The target is a DUF1805 domain-containing protein from Archaea.

Target sequence: MRKRKSRPKGEGRGEKGGSETVEPVEFDGKTYNGIRQQIGNLTLIVVRAKRGYIACSYVSKDTAEKVGDVAGFVSGVKNYSDFFNAKIKNTTTWADDMGIREGMSVRKALEIMDSEEEY

Starting minibinder: QPEIDWKEFNRVFHRLGERAVETGDPEGGVREMEEEVRRQGLEDYLEIVTERMRKYIAFLERRKARAQ

Here is the predicted structure of the unmutated complex.
Amino acid sequence: MRKRKSRPKGEGRGEKGGSETVEPVEFDGKTYNGIRQQIGNLTLIVVRAKRGYIACSYVSKDTAEKVGDVAGFVSGVKNYSDFFNAKIKNTTTWADDMGIREGMSVRKALEIMDSEEEY
Amino acid sequence: QPEIDWKEFNRVFHRLGERAVETGDPEGGVREMEEEVRRQGLEDYLEIVTERMRKYIAFLERRKARAQ
């Protein structure tokens, strides 16, 4: 087992390690953790809130359901602007239990997933 | 194999966690969840789902302690 992380100090300043693909994304006065990476003909886009995430159609609903993720899904989004203007196309049952619904705006869904009042 | 009824699976998950706290048997709740995961054919995700159950039980225990 390595005693320290894989990123020694001073070595990785110029590297594009995994931290470059995870970024703060600000919307409506809130900050979320975003992943945006072109991996094929589409860009993989995922935005995480405190209690769940919303993802583009590259992310499998079947897998998310099996592992119990609170997840909503969008399609046809090429960037964060499209993403935050999109509507939820599908949900896991776990997200449905939290009140996330097909047709709901991504903005509203993220607010629900980031609420400290809901479990 | 029949499709999984995810609403029922979700309900079973929550009930097992609640019962584990009510009876003071968190390891029993995890064991019951493992059995349910295998029954549903989800063995590839066994570790992930049972860790979710451990986290859920811990959350319920913290909430119960605050209420007392």

Every binding outcome here, like every structure, comes from a computed prediction of the interface rather than a measurement.

## Mutant 1: Phe9Pro/Tyr45Arg/Ile48Lys

In the starting design, our first template, Phe9 rests on target Trp94, Tyr45 on target Lys66 and Val67, and Ile48 on that same valine. Replacing all three is predicted to diminish binding. No reliable bound structure emerges, so the new contacts are unknown. Proline may distort helix 1, and charged side chains are probably poor cover for a valine.

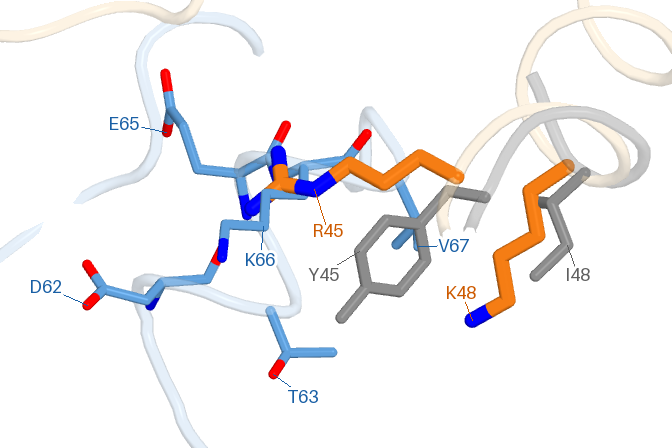
Tyr45Arg and Ile48Lys are overlaid on the template's pose near target Glu65, Lys66 and Val67, with old side chains gray, new ones orange and target residues blue. These views use one predicted model apiece and draw its polar contacts as dashes; some don't hold up in repeat predictions, and the text doesn't count them.

## Mutant 2: Ile4Val/Val49His

Ile4 sits in a loop with no lasting target contact, while Val49 in helix 3 only grazes target Lys66. This pair is predicted to boost binding greatly and becomes the template. His49 hydrogen-bonds to the backbone of target Lys66 and leans on target Val67, whereas Val4 stays out of the interface. The histidine is the likelier contributor, since its ring offers both a polar group and a packing surface.

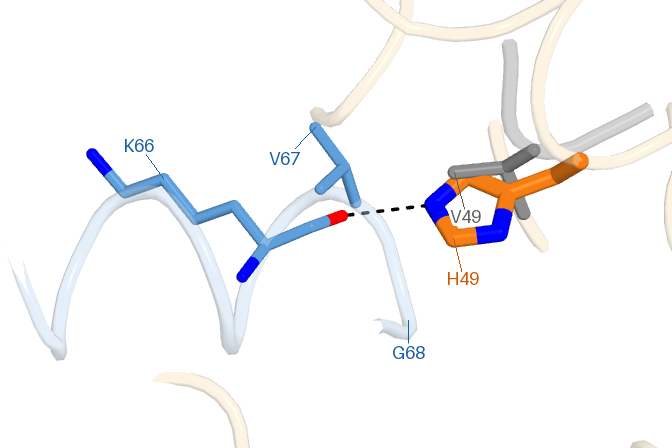
Val49His is shown beside target Lys66, Val67 and Gly68.

## Mutant 3: Trp6Tyr/Arg52Ser/Arg62Glu

Trp6 in helix 1 covers target Glu65, Lys66 and Thr93. In helix 3, Arg52 lies against target Gly68 and Trp94, and Arg62 brushes the target's tail, Glu117 to Tyr119. Predicted binding diminishes. Tyr6 keeps the tryptophan's partners, but Ser52 and Glu62 lose touch with the target, and binder Asn10 loses its hydrogen bond to target Asp97. Shortening residue 52 may hurt, as may placing a glutamate near an acidic tail.

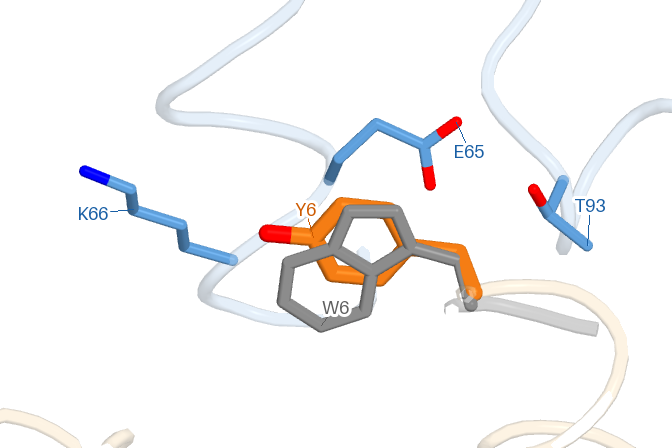
Trp6Tyr appears with target Glu65, Lys66 and Thr93.

## Mutant 4: Asn10Tyr/Arg52Val

Asn10 in helix 1 hydrogen-bonds to target Trp94 and Asp97 and rests on the tryptophan, which Arg52 also touches. The mutant is predicted to diminish binding sharply. Tyr10 contacts both of the asparagine's partners but bonds only to Asp97, and Val52 merely skims target Tyr119. Valine seems too short to replace the arginine, though the bulky Tyr10 may share the blame.

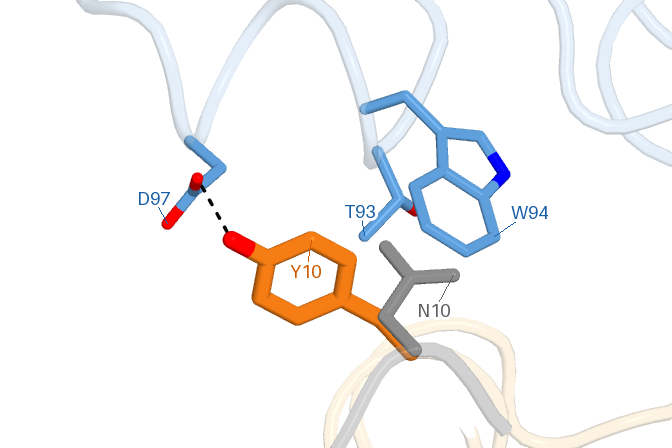
Asn10Tyr is drawn with target Thr93, Trp94 and Asp97.

## Mutant 5: Ile48Gln/Arg52Asn/Lys55Met

Along helix 3, Ile48 meets target Val67, Arg52 meets target Gly68 and Trp94, and Lys55 meets target Tyr119. Modelled binding is greatly diminished. Met55 holds on to the tyrosine, but Gln48 and Asn52 make only glancing contacts. Binder Asn10 also loses its bond to target Asp97, and binder His14 comes off target Trp94. The amides probably cover this nonpolar surface poorly.

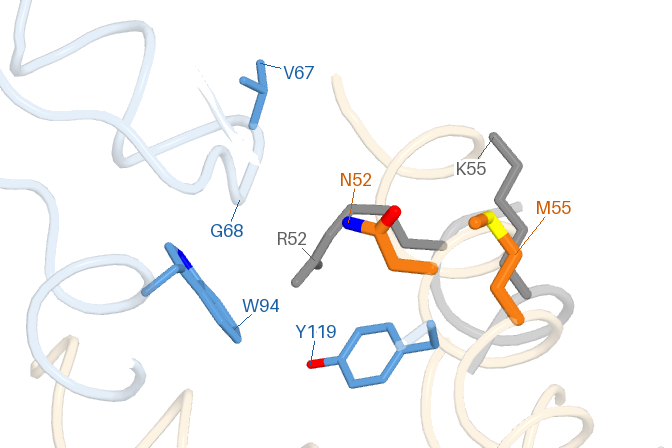
Arg52Asn and Lys55Met are shown with target Val67, Gly68, Trp94 and Tyr119.

## Mutant 6: Ile48Leu

Ile48, nestled against target Val67, is exchanged for its isomer. The swap is predicted to diminish binding greatly. Leu48 still touches the valine, so the contacts don't explain the drop. Perhaps the site depends on isoleucine's shape, with its branch close to the backbone, as well as its hydrophobicity.

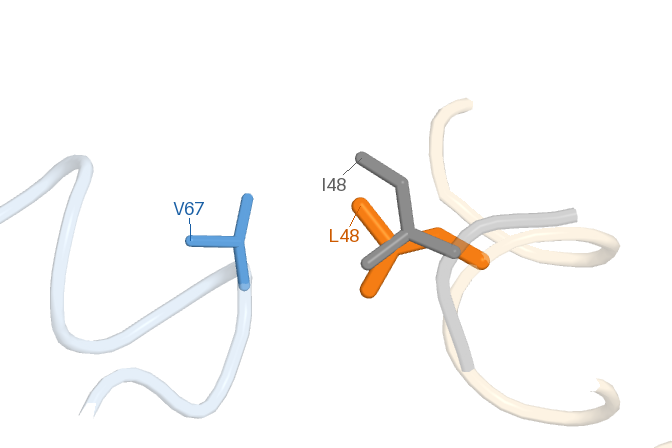
Ile48Leu appears next to target Val67.

## Mutant 7: His49Thr

His49 bonds to the backbone of target Lys66 and contacts target Val67. With threonine there, predicted binding diminishes. Thr49 makes no stable contact: it has a hydroxyl but is about the size of the original valine, and presumably cannot reach.

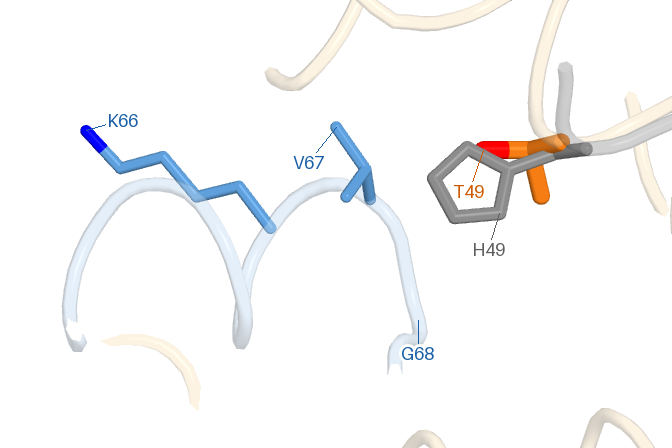
His49Thr is drawn beside target Lys66, Val67 and Gly68.

## Mutant 8: His49Gln/Arg66Lys

His49, the partner of target Lys66 and Val67, changes along with the binder's Arg66, which has no steady contact at the end of helix 3. Together they are predicted to diminish binding. Gln49 preserves the backbone hydrogen bond but not the packing against target Val67, and the new lysine remains unengaged. The lost packing may matter in this template, but the two mutations are not separated.

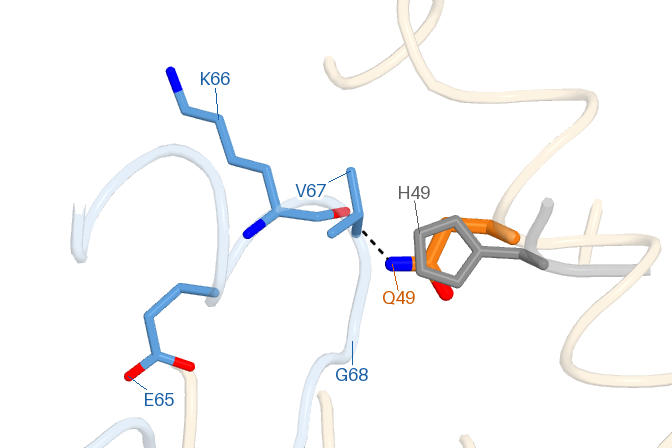
His49Gln is shown with target Glu65 through Gly68.

## Mutant 9: Phe59Asp

Phe59 in helix 3 lies against target Glu117 and Tyr119. Aspartate here is predicted to diminish binding severely. The binder can no longer be placed with confidence. A reasonable inference is that the mutation both removes nonpolar surface and brings a negative charge up to the target's glutamates.

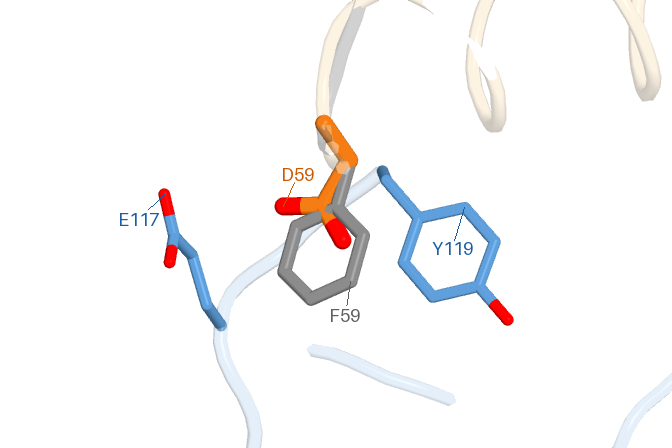
Phe59Asp is overlaid on the template's pose near target Glu117 and Tyr119.

## Mutant 10: Asn10Leu/His49Arg/Phe59Tyr

Asn10 bonds to target Trp94 and Asp97, His49 bonds to the backbone of target Lys66, and Phe59 rests on the target's tail. Computed binding is diminished. Leu10 sits on target Thr93, Trp94 and Asp97, Arg49 on target Val67 and Trp94, and Tyr59 on target Tyr119 alone. Losing the backbone bond from position 49 is a plausible cost, even though binder Arg52 gains one to target Gly68.

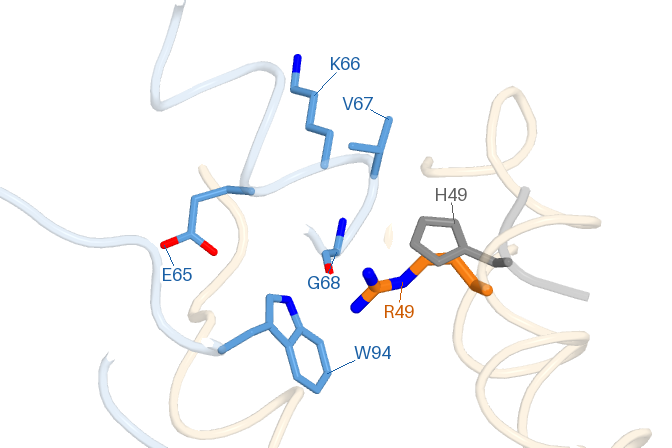
His49Arg appears with target Glu65 through Gly68 and Trp94.

## Mutant 11: Arg52Ser

Arg52, which spans target Gly68 and Trp94, now changes alone. Serine is predicted to diminish binding. It has no lasting target contact, and binder Asn10 again loses its bond to target Asp97. A long side chain here may help seat both helices around the tryptophan, and its removal could be enough to account for mutant 3.

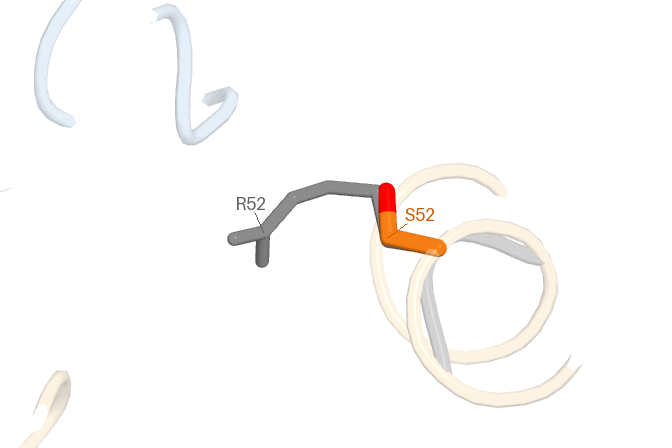
Arg52Ser is shown with the template overlaid on the mutant's pose and no target residue near enough to draw.

## Mutant 12: Asn10Leu/Phe59Ile

Aliphatic residues replace Asn10, bonded to target Trp94 and Asp97, and Phe59, next to target Glu117 and Tyr119. Predicted binding is essentially unchanged, and the template stays. Leu10 trades hydrogen bonds for packing across target Thr93, Trp94 and Asp97, while Ile59 retains target Tyr119. Unless opposing effects cancel, position 10 need not be polar, nor position 59 aromatic.

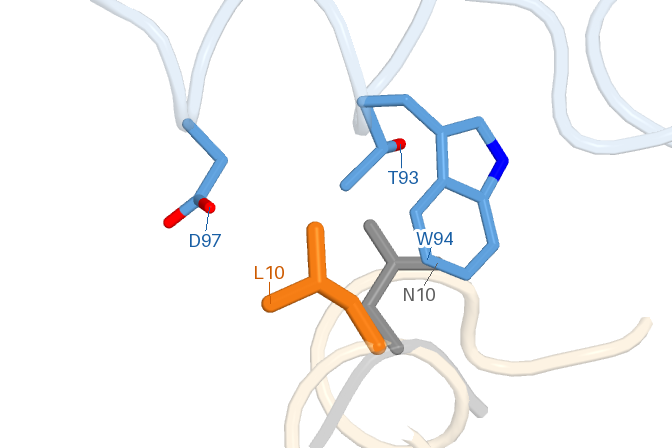
Asn10Leu is drawn with target Thr93, Trp94 and Asp97.

## Mutant 13: Tyr45Phe/Arg52His/Phe59Gly

Loop residue Tyr45 covers target Lys66 and Val67, Arg52 touches target Gly68 and Trp94, and Phe59 meets the target's tail. The combination is predicted to diminish binding greatly. Phe45 keeps its partners, His52 keeps only the tryptophan, and Gly59 keeps none. The bond to target Asp97 passes from binder Asn10 to His14. Glycine is a likely culprit, since it removes a packing surface and tends to loosen helices.

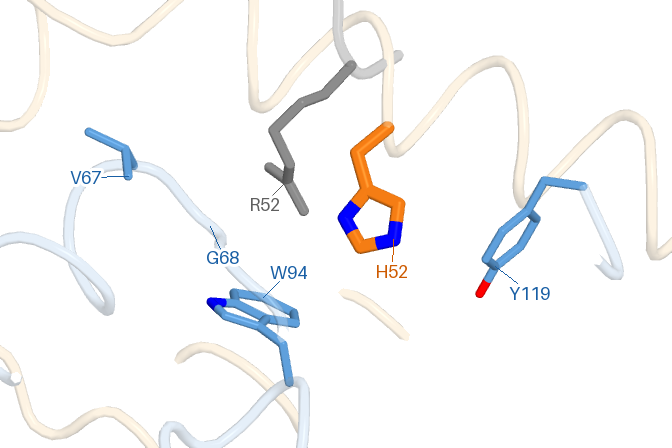
Arg52His appears with target Val67, Gly68, Trp94 and Tyr119.

## Mutant 14: Asn10Ile

The only residue changed is Asn10, with its hydrogen bonds to target Trp94 and Asp97. Isoleucine is predicted to boost binding, and it joins the template. Ile10 lies across target Thr93, Trp94 and Asp97, although binder His14 slips off the tryptophan. A well-fitting nonpolar side chain may be worth more here than hydrogen bonds that compete with water.

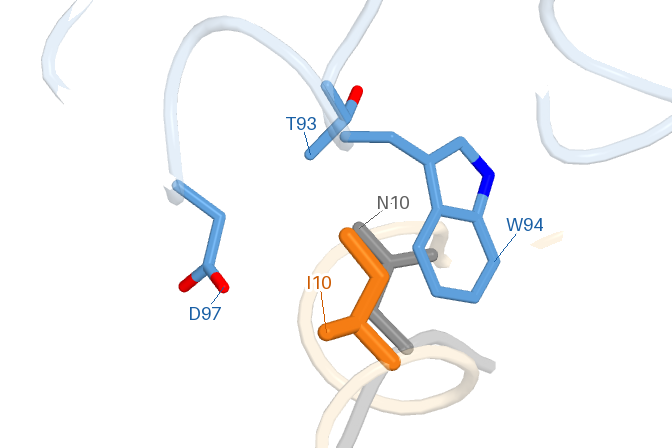
Asn10Ile is shown beside target Thr93, Trp94 and Asp97.

## Mutant 15: Lys7Arg/Leu46Val/Phe59Tyr

Lys7 in helix 1 grazes target Thr93, Leu46 in helix 3 has no steady target contact, and Phe59 touches target Glu117 and Tyr119. Modelled binding holds level, so none of the mutations is kept. Arg7 settles on the threonine and forms a salt bridge with target Asp96, Val46 stays clear, and Tyr59 keeps the phenylalanine's partners. The extra hydroxyl appears to be tolerated.

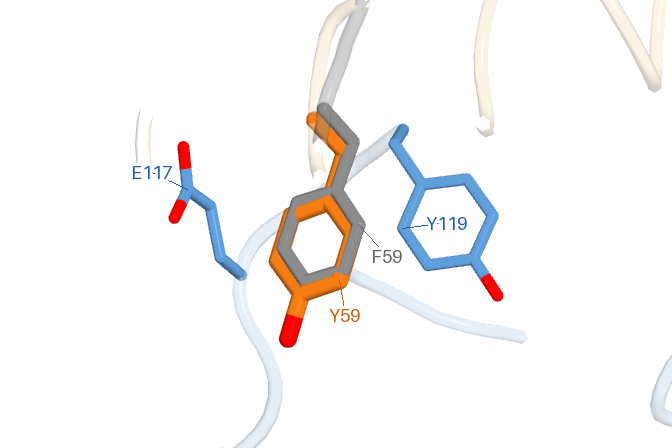
Phe59Tyr is drawn with target Glu117 and Tyr119.

## Mutant 16: Lys7Arg

Lys7, in light contact with target Thr93, is mutated by itself. No real change in binding is predicted, and the template keeps lysine. Arg7 again rests on the threonine and pairs with target Asp96. That salt bridge may only repay the cost of shedding water and immobilizing a flexible side chain.

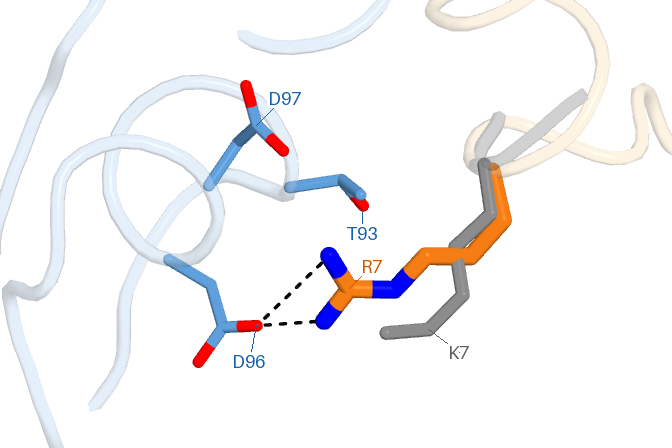
Lys7Arg appears beside target Thr93, Asp96 and Asp97.

## Mutant 17: Ile10Tyr/Phe13Gly/Leu42Gln

Ile10 and Phe13 both press on target Trp94 from helix 1, and loop residue Leu42 touches target Lys66. Predicted binding diminishes steeply. Gly13 loses contact, Gln42 nearly does, and Tyr10, still on the tryptophan, bonds to the backbone of target Glu65 and Gly68. Binder His14 and Arg52 gain contacts, but binder Trp6, Phe9 and His49 each lose some packing. The interface seems to rearrange, with new hydrogen bonds failing to make up for a poorer nonpolar fit.

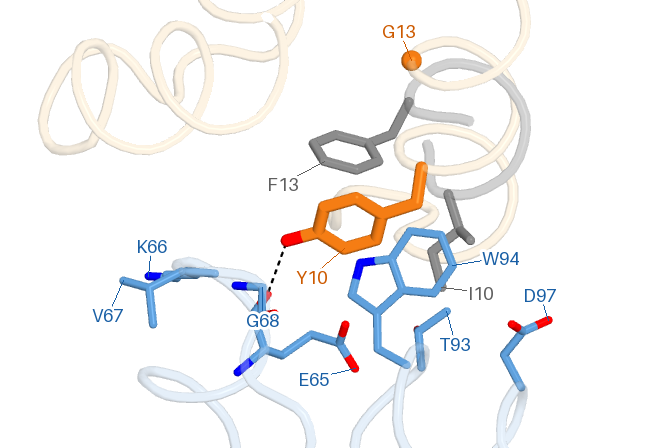
Ile10Tyr and Phe13Gly are shown with target Glu65 through Gly68, Thr93, Trp94 and Asp97.

## Mutant 18: His14Lys/Arg52Tyr/Lys55Arg

In this template His14 just reaches target Asp97, Arg52 lies on target Gly68 and Trp94, and Lys55 skims target Tyr119. The trio is predicted to boost binding and becomes the new template. Lys14 runs along target Trp94 and forms a salt bridge with target Asp97. Tyr52 hydrogen-bonds to target Arg51 and touches target Trp94 and Tyr119, and Arg55 also leans on that tyrosine.

These gains apparently outweigh binder Phe9 leaving the tryptophan and Ile10 leaving the aspartate. A ring that meets two aromatic residues makes chemical sense, as does a lysine beside an acid, but no single mutation can be credited.

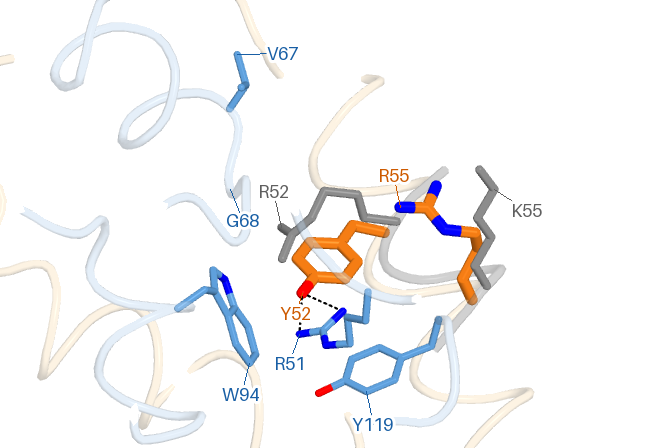
Arg52Tyr and Lys55Arg are drawn with target Arg51, Val67, Gly68, Trp94 and Tyr119.

## Mutant 19: His49Gln/Phe59Tyr

His49 engages target Lys66 and Val67, and Phe59 engages target Glu117 and Tyr119. Binding is predicted to stay about the same, so the template stands. Gln49 keeps the backbone bond without the valine contact, and Tyr59 keeps both partners. Glutamine may be adequate on this template, though the contacts don't explain the difference from mutant 8.

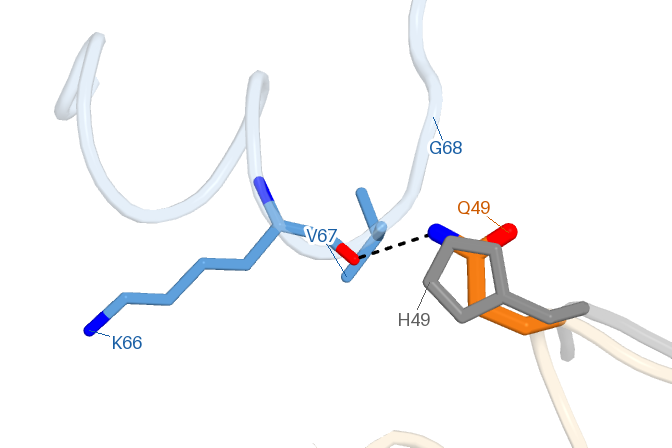
His49Gln appears with target Lys66, Val67 and Gly68.

## What this target wants

The best design is mutant 18, which carries Ile4Val/Asn10Ile/His14Lys/Val49His/Arg52Tyr/Lys55Arg and is predicted to bind far better than the start.

Final sequence: QPEVDWKEFIRVFKRLGERAVETGDPEGGVREMEEEVRRQGLEDYLEIHTEYMRRYIAFLERRKARAQ

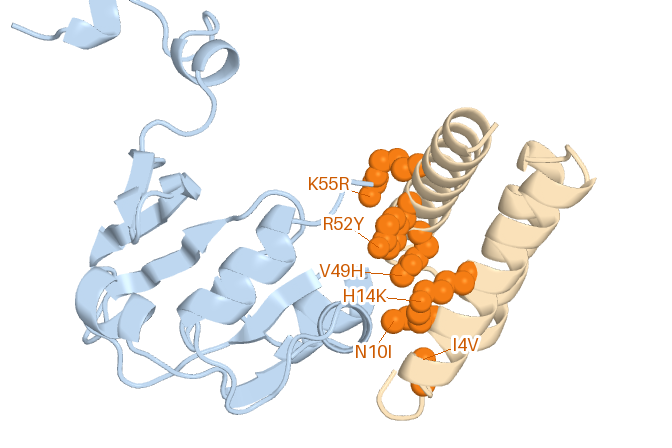
The whole final complex is shown with the target pale blue, the binder pale orange and side chains that differ from the start as orange spheres.

The predictions favor a binder that covers three patches. Around target Trp94, they favor nonpolar packing from binder Ile10 and Phe13, along with Lys14 reaching target Asp97 and a large residue at position 52. Tyrosine there does best, though it is only tested together with Lys14 and Arg55.

At target Glu65 to Val67, binder Trp6 and Tyr45 supply aromatic cover. The predictions prefer isoleucine specifically at binder position 48, and at 49 a side chain that can hydrogen-bond to the backbone of target Lys66, with histidine the most dependable.

At the target's acidic tail, they favor a bulky, uncharged residue at binder position 59. Binder Arg55 and Tyr56 join it on target Tyr119, while binder Arg62 and Arg66 form salt bridges with target Glu117 in the final model.

The predictions argue against short side chains at binder positions 49 and 52, aspartate at 59, and even leucine at 48. Glycine or proline in the contacting helices and tyrosine at 10 also look unfavorable, although that evidence comes only from combined mutations.